The starting design is a nanobody set against a PadR family transcriptional regulator from Eubacteriales, with its CDR2 and CDR3 loops lying along the target's strands and reaching toward nearby helices.

Target: MKLPMRFRILTLIAKKDTLSDVDIFEALKSEYGTEGQYRKSEIIMHLHSLRAAGLLEDCAVSLNEKGDLQESFKLTDFGRSRLNLLPRDWRDKIGVSGGRLTA

Starting nanobody: EVQLVESGGRLVRTGGSLRLSCAASGFTVSTYNMGWFRQAPGKEREVVAAIFSRSGIIWHADFVKGRFTISRDNAKNTVYLQMNSLKPEDTAVYYCAANPEGSTIGVNSAAYWGQGTQVTVSS

A model of the two together, with the target as the first chain:
Amino acid sequence: MKLPMRFRILTLIAKKDTLSDVDIFEALKSEYGTEGQYRKSEIIMHLHSLRAAGLLEDCAVSLNEKGDLQESFKLTDFGRSRLNLLPRDWRDKIGVSGGRLTA
Amino acid sequence: EVQLVESGGRLVRTGGSLRLSCAASGFTVSTYNMGWFRQAPGKEREVVAAIFSRSGIIWHADFVKGRFTISRDNAKNTVYLQMNSLKPEDTAVYYCAANPEGSTIGVNSAAYWGQGTQVTVSS
């Protein structure tokens, strides 16, 4: 069952430990690539909103494989705790109890 | 219209110091990822230093670490590169560049470039 894009972003970062906006954009392509909300500007907006809410923080800067500098996001401890509180209506639709997502 | 104008490049002796300026117009320097790049004759353009707008994280390439410092002055809408202990291998055209969106700055992601300023370091 498809999560709202904001929550899917949290699960991607949780699984991979750190991701950039470019990484997230590419990772969402197969699931969201035909949707109007699948735009770089929307994903950047979600990342900033999640950061402002205290769920994400900026972490390292490194050279990527194209030779560009890239900064990445990671979950805060608060952000990890919020994974247990994913929308209940999604769990009800798929028959899953609790707020936990599988990796 | 976004414009970046570099200045301050000149001939200096080995061991000397120089400050490059990148005057920006059409945007506020604190809102874009900003970087200094250089290109020596026969070489590819390479990132020297960067400052990320949202996080404020500063990065310097290993080959300039401890010698060059990027900074910005929001009141003057200007980014600087302070260059100390200059070496002949620092001879290059230095470029300022900006990326308005995302988590990157580099040769491939920069949207705006200045025209460059020549730095020449003599022995």
């Amino acid at each position: 069952m498809k999560l709202p894009m904001r929550f899917r972003i949290l699960t991607l970062i949780a699984k991979k430990d750190t991701l950039s906006d470019v990484d997230i954009f590419e990772a969402l392509k197969s699931e969201y690539g035909t949707e109007g909300q699948y735009r770089k500007s929307e994903i950047i907006m979600h990342l900033h909103s999640l950061r402002a809410a205290g769920l994400l923080e900026d972490c390292a800067v490194s050279l990527n494989e194209k030779g560009d500098l890239q900064e990445s996001f990671k979950l805060t401890d608060f952000g990890r705790s919020r994974l247990n509180l994913l929308p209940r209506d999604w769990r009800d639709k798929i028959g899953v109890s609790g707020g936990r997502l599988t990796a | 219209e976004v414009q970046l104008v570099e200045s301050g490049g000149r001939l200096v002796r080995t061991g000397g110091s120089l400050r490059l300026s990148c005057a920006a117009s059409g945007f506020t320097v604190s809102t874009y990822n900003m970087g200094w790049f250089r290109q020596a004759p026969g070489k590819e353009r390479e990132v020297v230093a960067a400052i990320f707008s949202r996080s404020g994280i500063i990065w310097h390439a290993d080959f300039v670490k401890g010698r060059f410092t990027i900074s910005r002055d929001n009141a003057k809408n200007t980014v600087y590169l302070q260059m100390n202990s200059l070496k002949p291998e620092d001879t290059a055209v230095y470029y300022c560049a900006a990326n308005p969106e995302g988590s990157t700055i580099g040769v491939n992601s920069a949207a705006y470039w200045g025209q460059g300023t020549q730095v020449t370091v003599s022995s």

Numbering runs sequentially along each chain, not by an antibody scheme. In CDR2, Phe52, Ile57 and Trp59 gather around target Val61. In CDR3, Ile105 pairs backbones with target Leu69, while Asn108 and Ser109 hydrogen-bond to target Asp68. All structures here are computed, so every effect on binding is a prediction, not a measurement.

The first mutant is I57R/G102T/T104N. Ile57 rests on target Val61, Gly102 grazes target Asp21 and Ile44, and Thr104 lies against target Gln70. The modelled interface improves, making this the running best. Arg57 stretches along target residues 58 to 61 and forms a salt bridge with Asp58, Thr102 meets target Ser41 and Met45, and Asn104 hydrogen-bonds to target Asp21. Together these gains probably outweigh the hydrogen bonds that binder Ser103 loses.

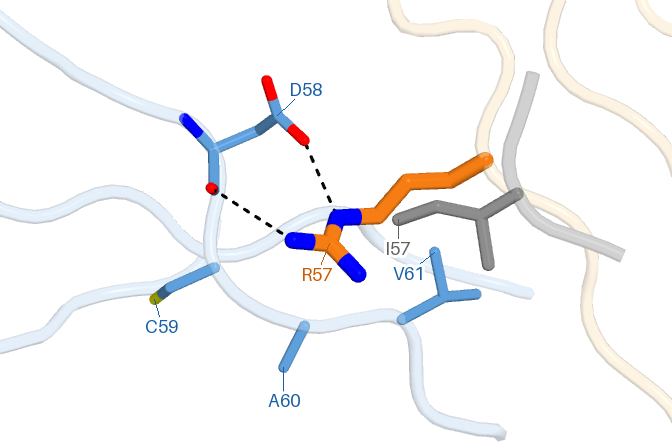
I57R beside target Asp58 to Val61, with the old side chain gray, the new one orange and target residues blue. Each close-up shows one of several predicted models, with close polar atoms joined by dashes; the text goes by what most predictions agree on, which may be fewer bonds.

S55D/W59F/S103I alters Ser55, which contacts target Asp58 and Glu71; Trp59, which covers target Val61, Leu63 and Leu69; and Ser103, now just brushing target Ile44. Predicted affinity falls sharply. No reliable pose emerges, though an acid placed among acids and a smaller hydrophobic cover are plausible causes.

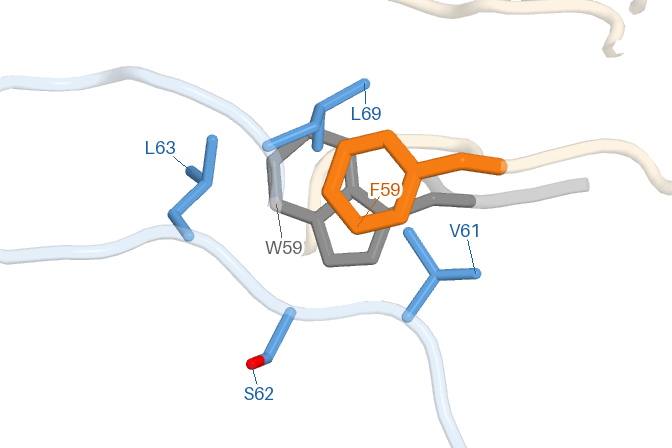
W59F with target Val61, Ser62, Leu63 and Leu69.

S103K/G106Q changes two marginal contacts, Ser103 near target Ile44 and Gly106 near target Gly67 and Asp68. Predicted affinity holds about level, and the running best stays. Lys103 remains peripheral. Gln106 gains a hydrogen bond to target Asp68 as binder Ser109 loses one, perhaps an even trade.

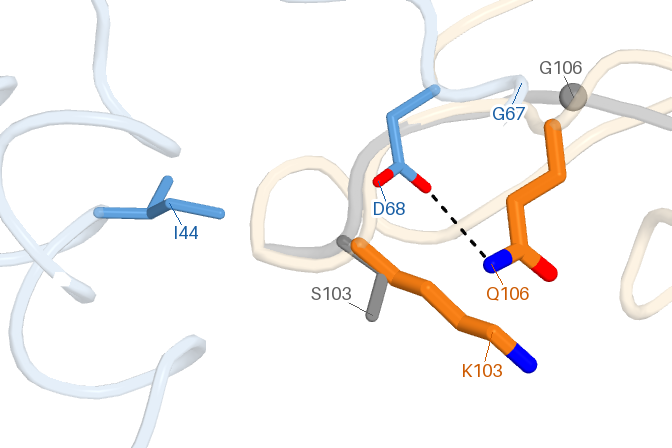
S103K/G106Q near target Ile44, Gly67 and Asp68.

R57E/N104Y/I105H replaces the binder's partners for target Asp58, Asp21 and Leu69, respectively. This is expected to be a much weaker binder. Its pose is too uncertain to read, but Glu57 may repel the aspartate that arginine attracted.

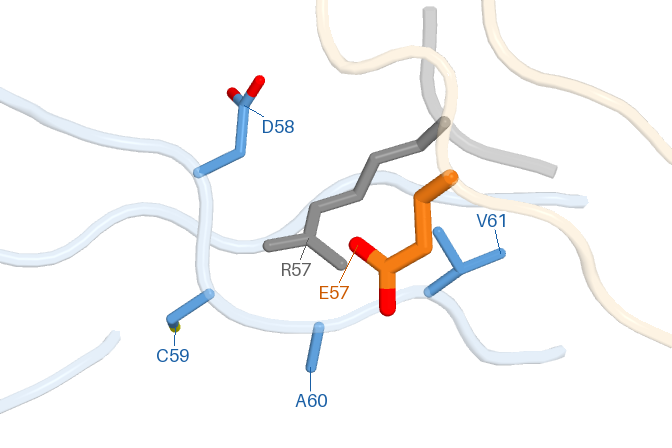
R57E alongside target Asp58 to Val61.

In F52I/T102Y/N104G, the outgoing Phe52 touches target Val61, Leu69 and Glu71, Thr102 touches target Ser41 and Met45, and Asn104 bonds to target Asp21. The modelled interface deteriorates. Ile52 reaches only target Val61, Tyr102 shifts to target Ile44, and Gly104 gives up the hydrogen bond, suggesting a looser fit in both loops.

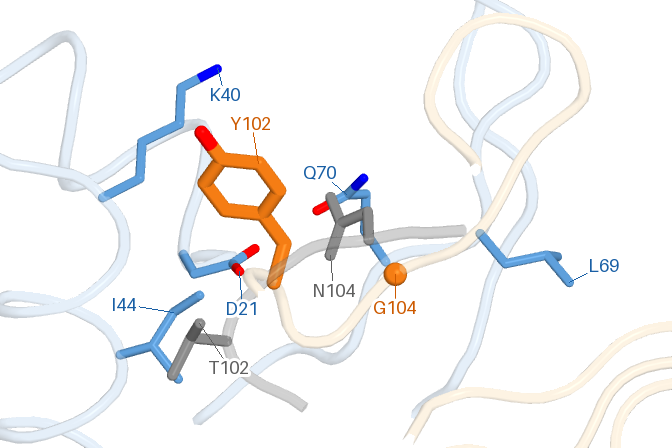
T102Y/N104G near target Asp21, Ile44 and Leu69, with the old binder overlaid on the new pose.

S55D/R57L changes Ser55, hydrogen-bonded to target Glu71, and Arg57, paired with target Asp58. Predicted affinity falls. Asp55 finds a salt bridge with target Arg51 but sits close to target Asp58, whose charge Leu57 cannot balance. The new pair apparently fails to repay those costs.

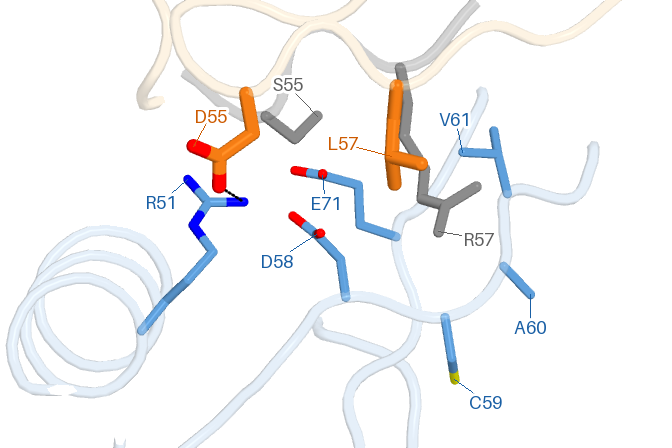
S55D/R57L among target Arg51, Asp58, Val61 and Glu71.

T102Y/S103R/N104G takes Thr102 from target Ser41 and Met45, Ser103 from beside target Ile44, and Asn104 from target Asp21. The expected result is a weaker binder. Tyr102 lies on target Ile44 and Met45, while Arg103 and Gly104 hardly engage. Both Gly104 mutants lose the bond to Asp21, a possible cause, although both also carry Tyr102.

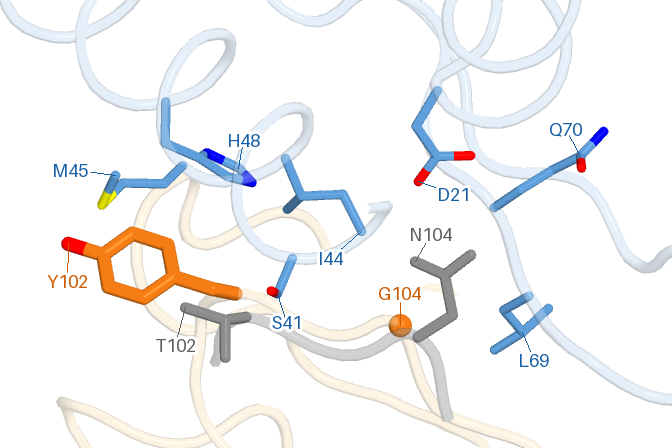
T102Y/N104G with target Asp21, Ile44, Met45 and Leu69.

F52L/S53A/I58L edits Phe52, on target Val61, Leu69 and Glu71, and two binder residues without lasting target contacts. Predicted affinity rises, and all three edits join the running best. Leu52 keeps target Val61 and Glu71, binder Ile105 settles against target Leu69, and Asn104 against target Asp68. Leucine may let the loops seat better, though Ala53 and Leu58, still out of contact, could help indirectly.

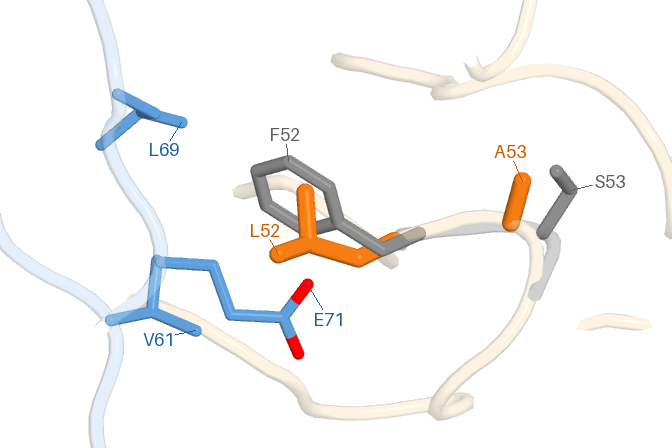
F52L/S53A with target Val61, Leu69 and Glu71.

G106T/S109K centres on target Asp68, which Gly106 skims and Ser109 hydrogen-bonds. The modelled interface deteriorates. Thr106 leans on the aspartate, but Lys109 finds no stable partner, so added packing seems not to replace serine's bond.

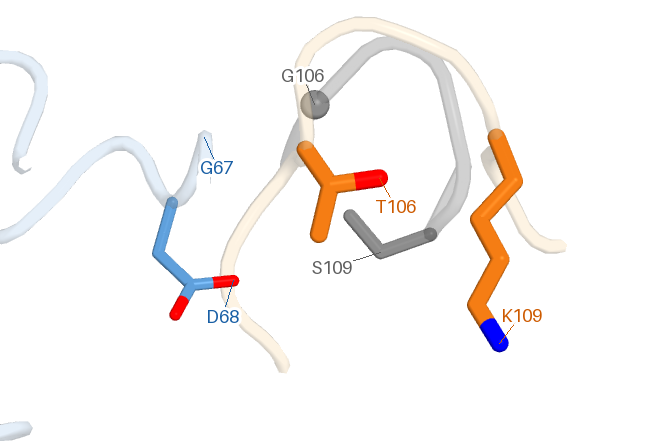
G106T/S109K beside target Gly67 and Asp68.

R57F/S103H/S109I exchanges Arg57 and Ser109, bonded to target Asp58 and Asp68, along with Ser103 near target Ile44. Predicted affinity falls steeply. Phe57 and Ile109 still touch the aspartates, and His103 stays marginal. Covering carboxylates without offering hydrogen bonds is probably costly.

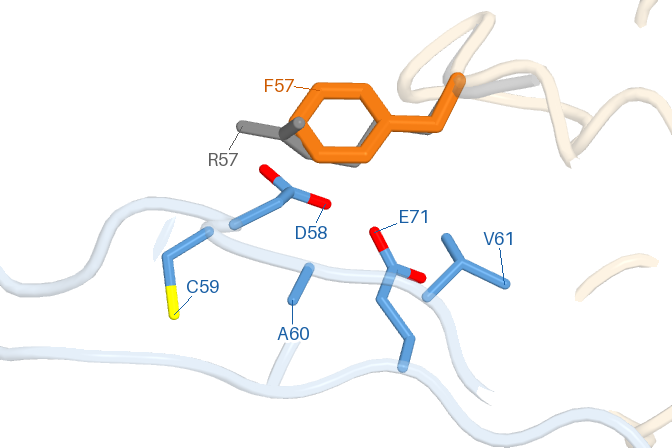
R57F with target Asp58 to Val61 and Glu71.

W59L/I105M/S109N involves Trp59 on the target's Val61, Leu63 and Leu69 patch, Ile105 on target Leu69, and Ser109 on target Asp68. The modelled interface deteriorates greatly. Leu59 still reaches the patch and Met105 preserves the backbone pairing, but Asn109 loses the hydrogen bond. That loss and the smaller side chain at 59 may both contribute.

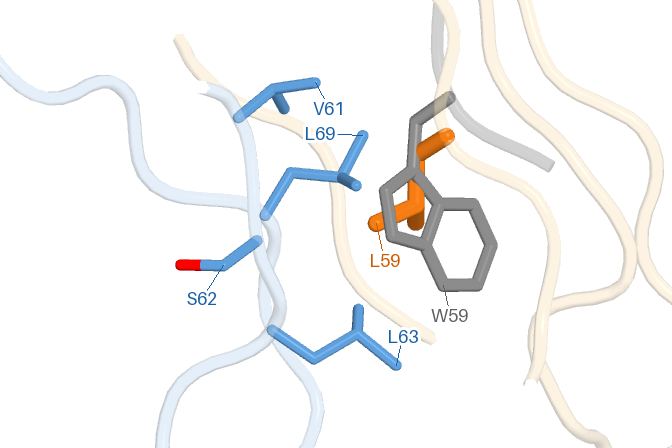
W59L against target Val61, Ser62, Leu63 and Leu69.

L52I/T102R/N104Y replaces Leu52 on target Val61 and Glu71, Thr102 on target Ser41 and Met45, and Asn104, bonded to target Asp21 and the Leu69 backbone. This mutant is expected to bind more weakly. Arg102 gains a salt bridge with target Glu42 and Tyr104 packs broadly, yet asparagine's hydrogen bonds vanish and Ile52 again misses target Glu71. Specific fit appears to matter more than extra bulk.

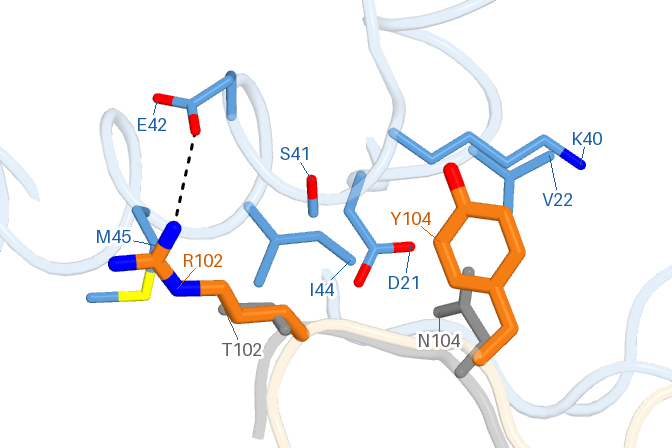
T102R/N104Y near target Asp21, Val22, Glu42 and Ile44.

R54L/E101F changes Arg54, resting on target His48, and Glu101, which only grazes target Ile44, Met45 and His48. The modelled interface improves, and this pair is carried forward. Leu54 and Phe101 both press against the histidine, although Thr102 leaves target Met45. Nonpolar packing may suit this helix, and removing a positive charge near target Arg51 could also help.

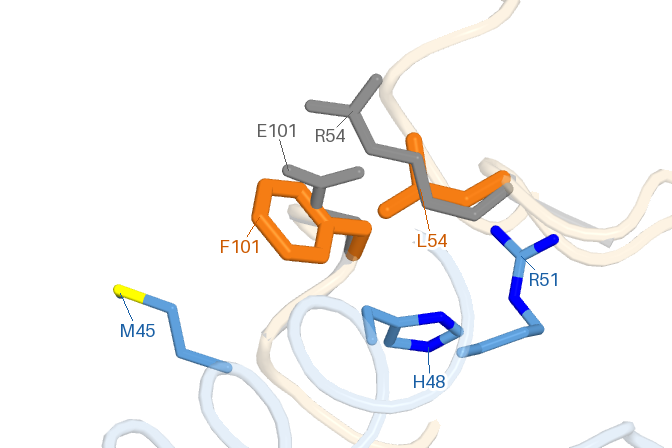
R54L/E101F around target Met45, His48 and Arg51.

R57K/T102I/S109K alters the binder's contacts with target Asp58, Ser41 and Asp68, respectively. A large fall in predicted affinity follows. Ile102 keeps its contact and Lys109 forms a salt bridge with target Asp68, but Lys57 makes neither arginine's salt bridge nor its bond to the backbone, and Phe101 leaves target His48. Positive charge alone seems insufficient at 57.

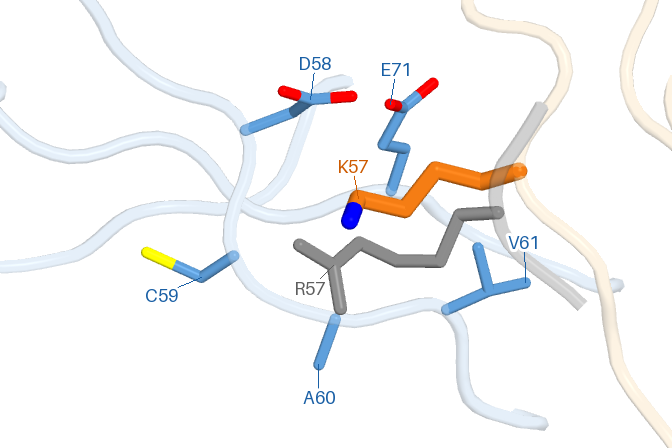
R57K with target Asp58 to Val61 and Glu71.

L52F/L54R/R57I restores three starting residues, replacing Leu52 on target Val61 and Glu71, Leu54 on target His48, and Arg57 along target Asp58 to Val61. The mutant is expected to be a far weaker binder. Phe52 regains target Leu69, but Arg54 approaches target Arg51 and Ile57 cannot form a salt bridge. Poorer charge matching is a likely reason.

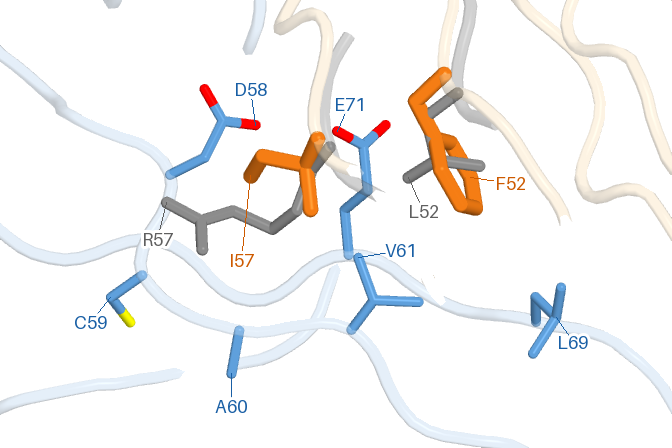
L52F/R57I near target Asp58, Val61, Leu69 and Glu71.

W59L/S109T changes Trp59 on the hydrophobic patch and Ser109 at target Asp68. Predicted affinity falls. Thr109 keeps the hydrogen bond, whereas Leu59 trades target Leu63 for Ser62, which points tentatively to the loss of tryptophan's broad ring.

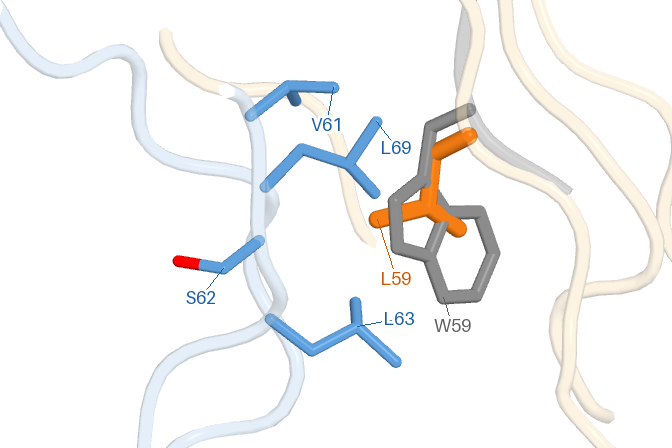
W59L beside target Val61, Ser62, Leu63 and Leu69.

The overall best combines I57R/G102T/T104N, F52L/S53A/I58L and R54L/E101F. Its interface is modelled with confidence, and it is expected to be a much stronger binder than the start.

Final nanobody: EVQLVESGGRLVRTGGSLRLSCAASGFTVSTYNMGWFRQAPGKEREVVAAILALSGRLWHADFVKGRFTISRDNAKNTVYLQMNSLKPEDTAVYYCAANPFTSNIGVNSAAYWGQGTQVTVSS

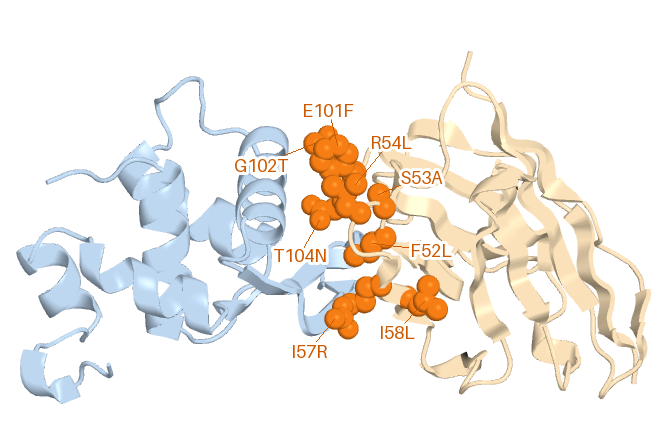
The final complex, with the target pale blue, the binder pale orange and side chains changed from the start as orange spheres.

Because the edits came in groups, preferences at single positions are inferences. Along the target's strands, the predictions favor binder Arg57 paired with target Asp58, Leu52 and a broad Trp59 around target Val61, and Ile105 pairing backbones with target Leu69. They favor small hydrogen-bonding side chains, Asn104 and Ser109, at target Asp21 and Asp68, and nonpolar Leu54 and Phe101 against target His48. They disfavor acids near target Asp58, any tested substitute for Arg57, a smaller residue at 59, and bulk gained at the expense of hydrogen bonds.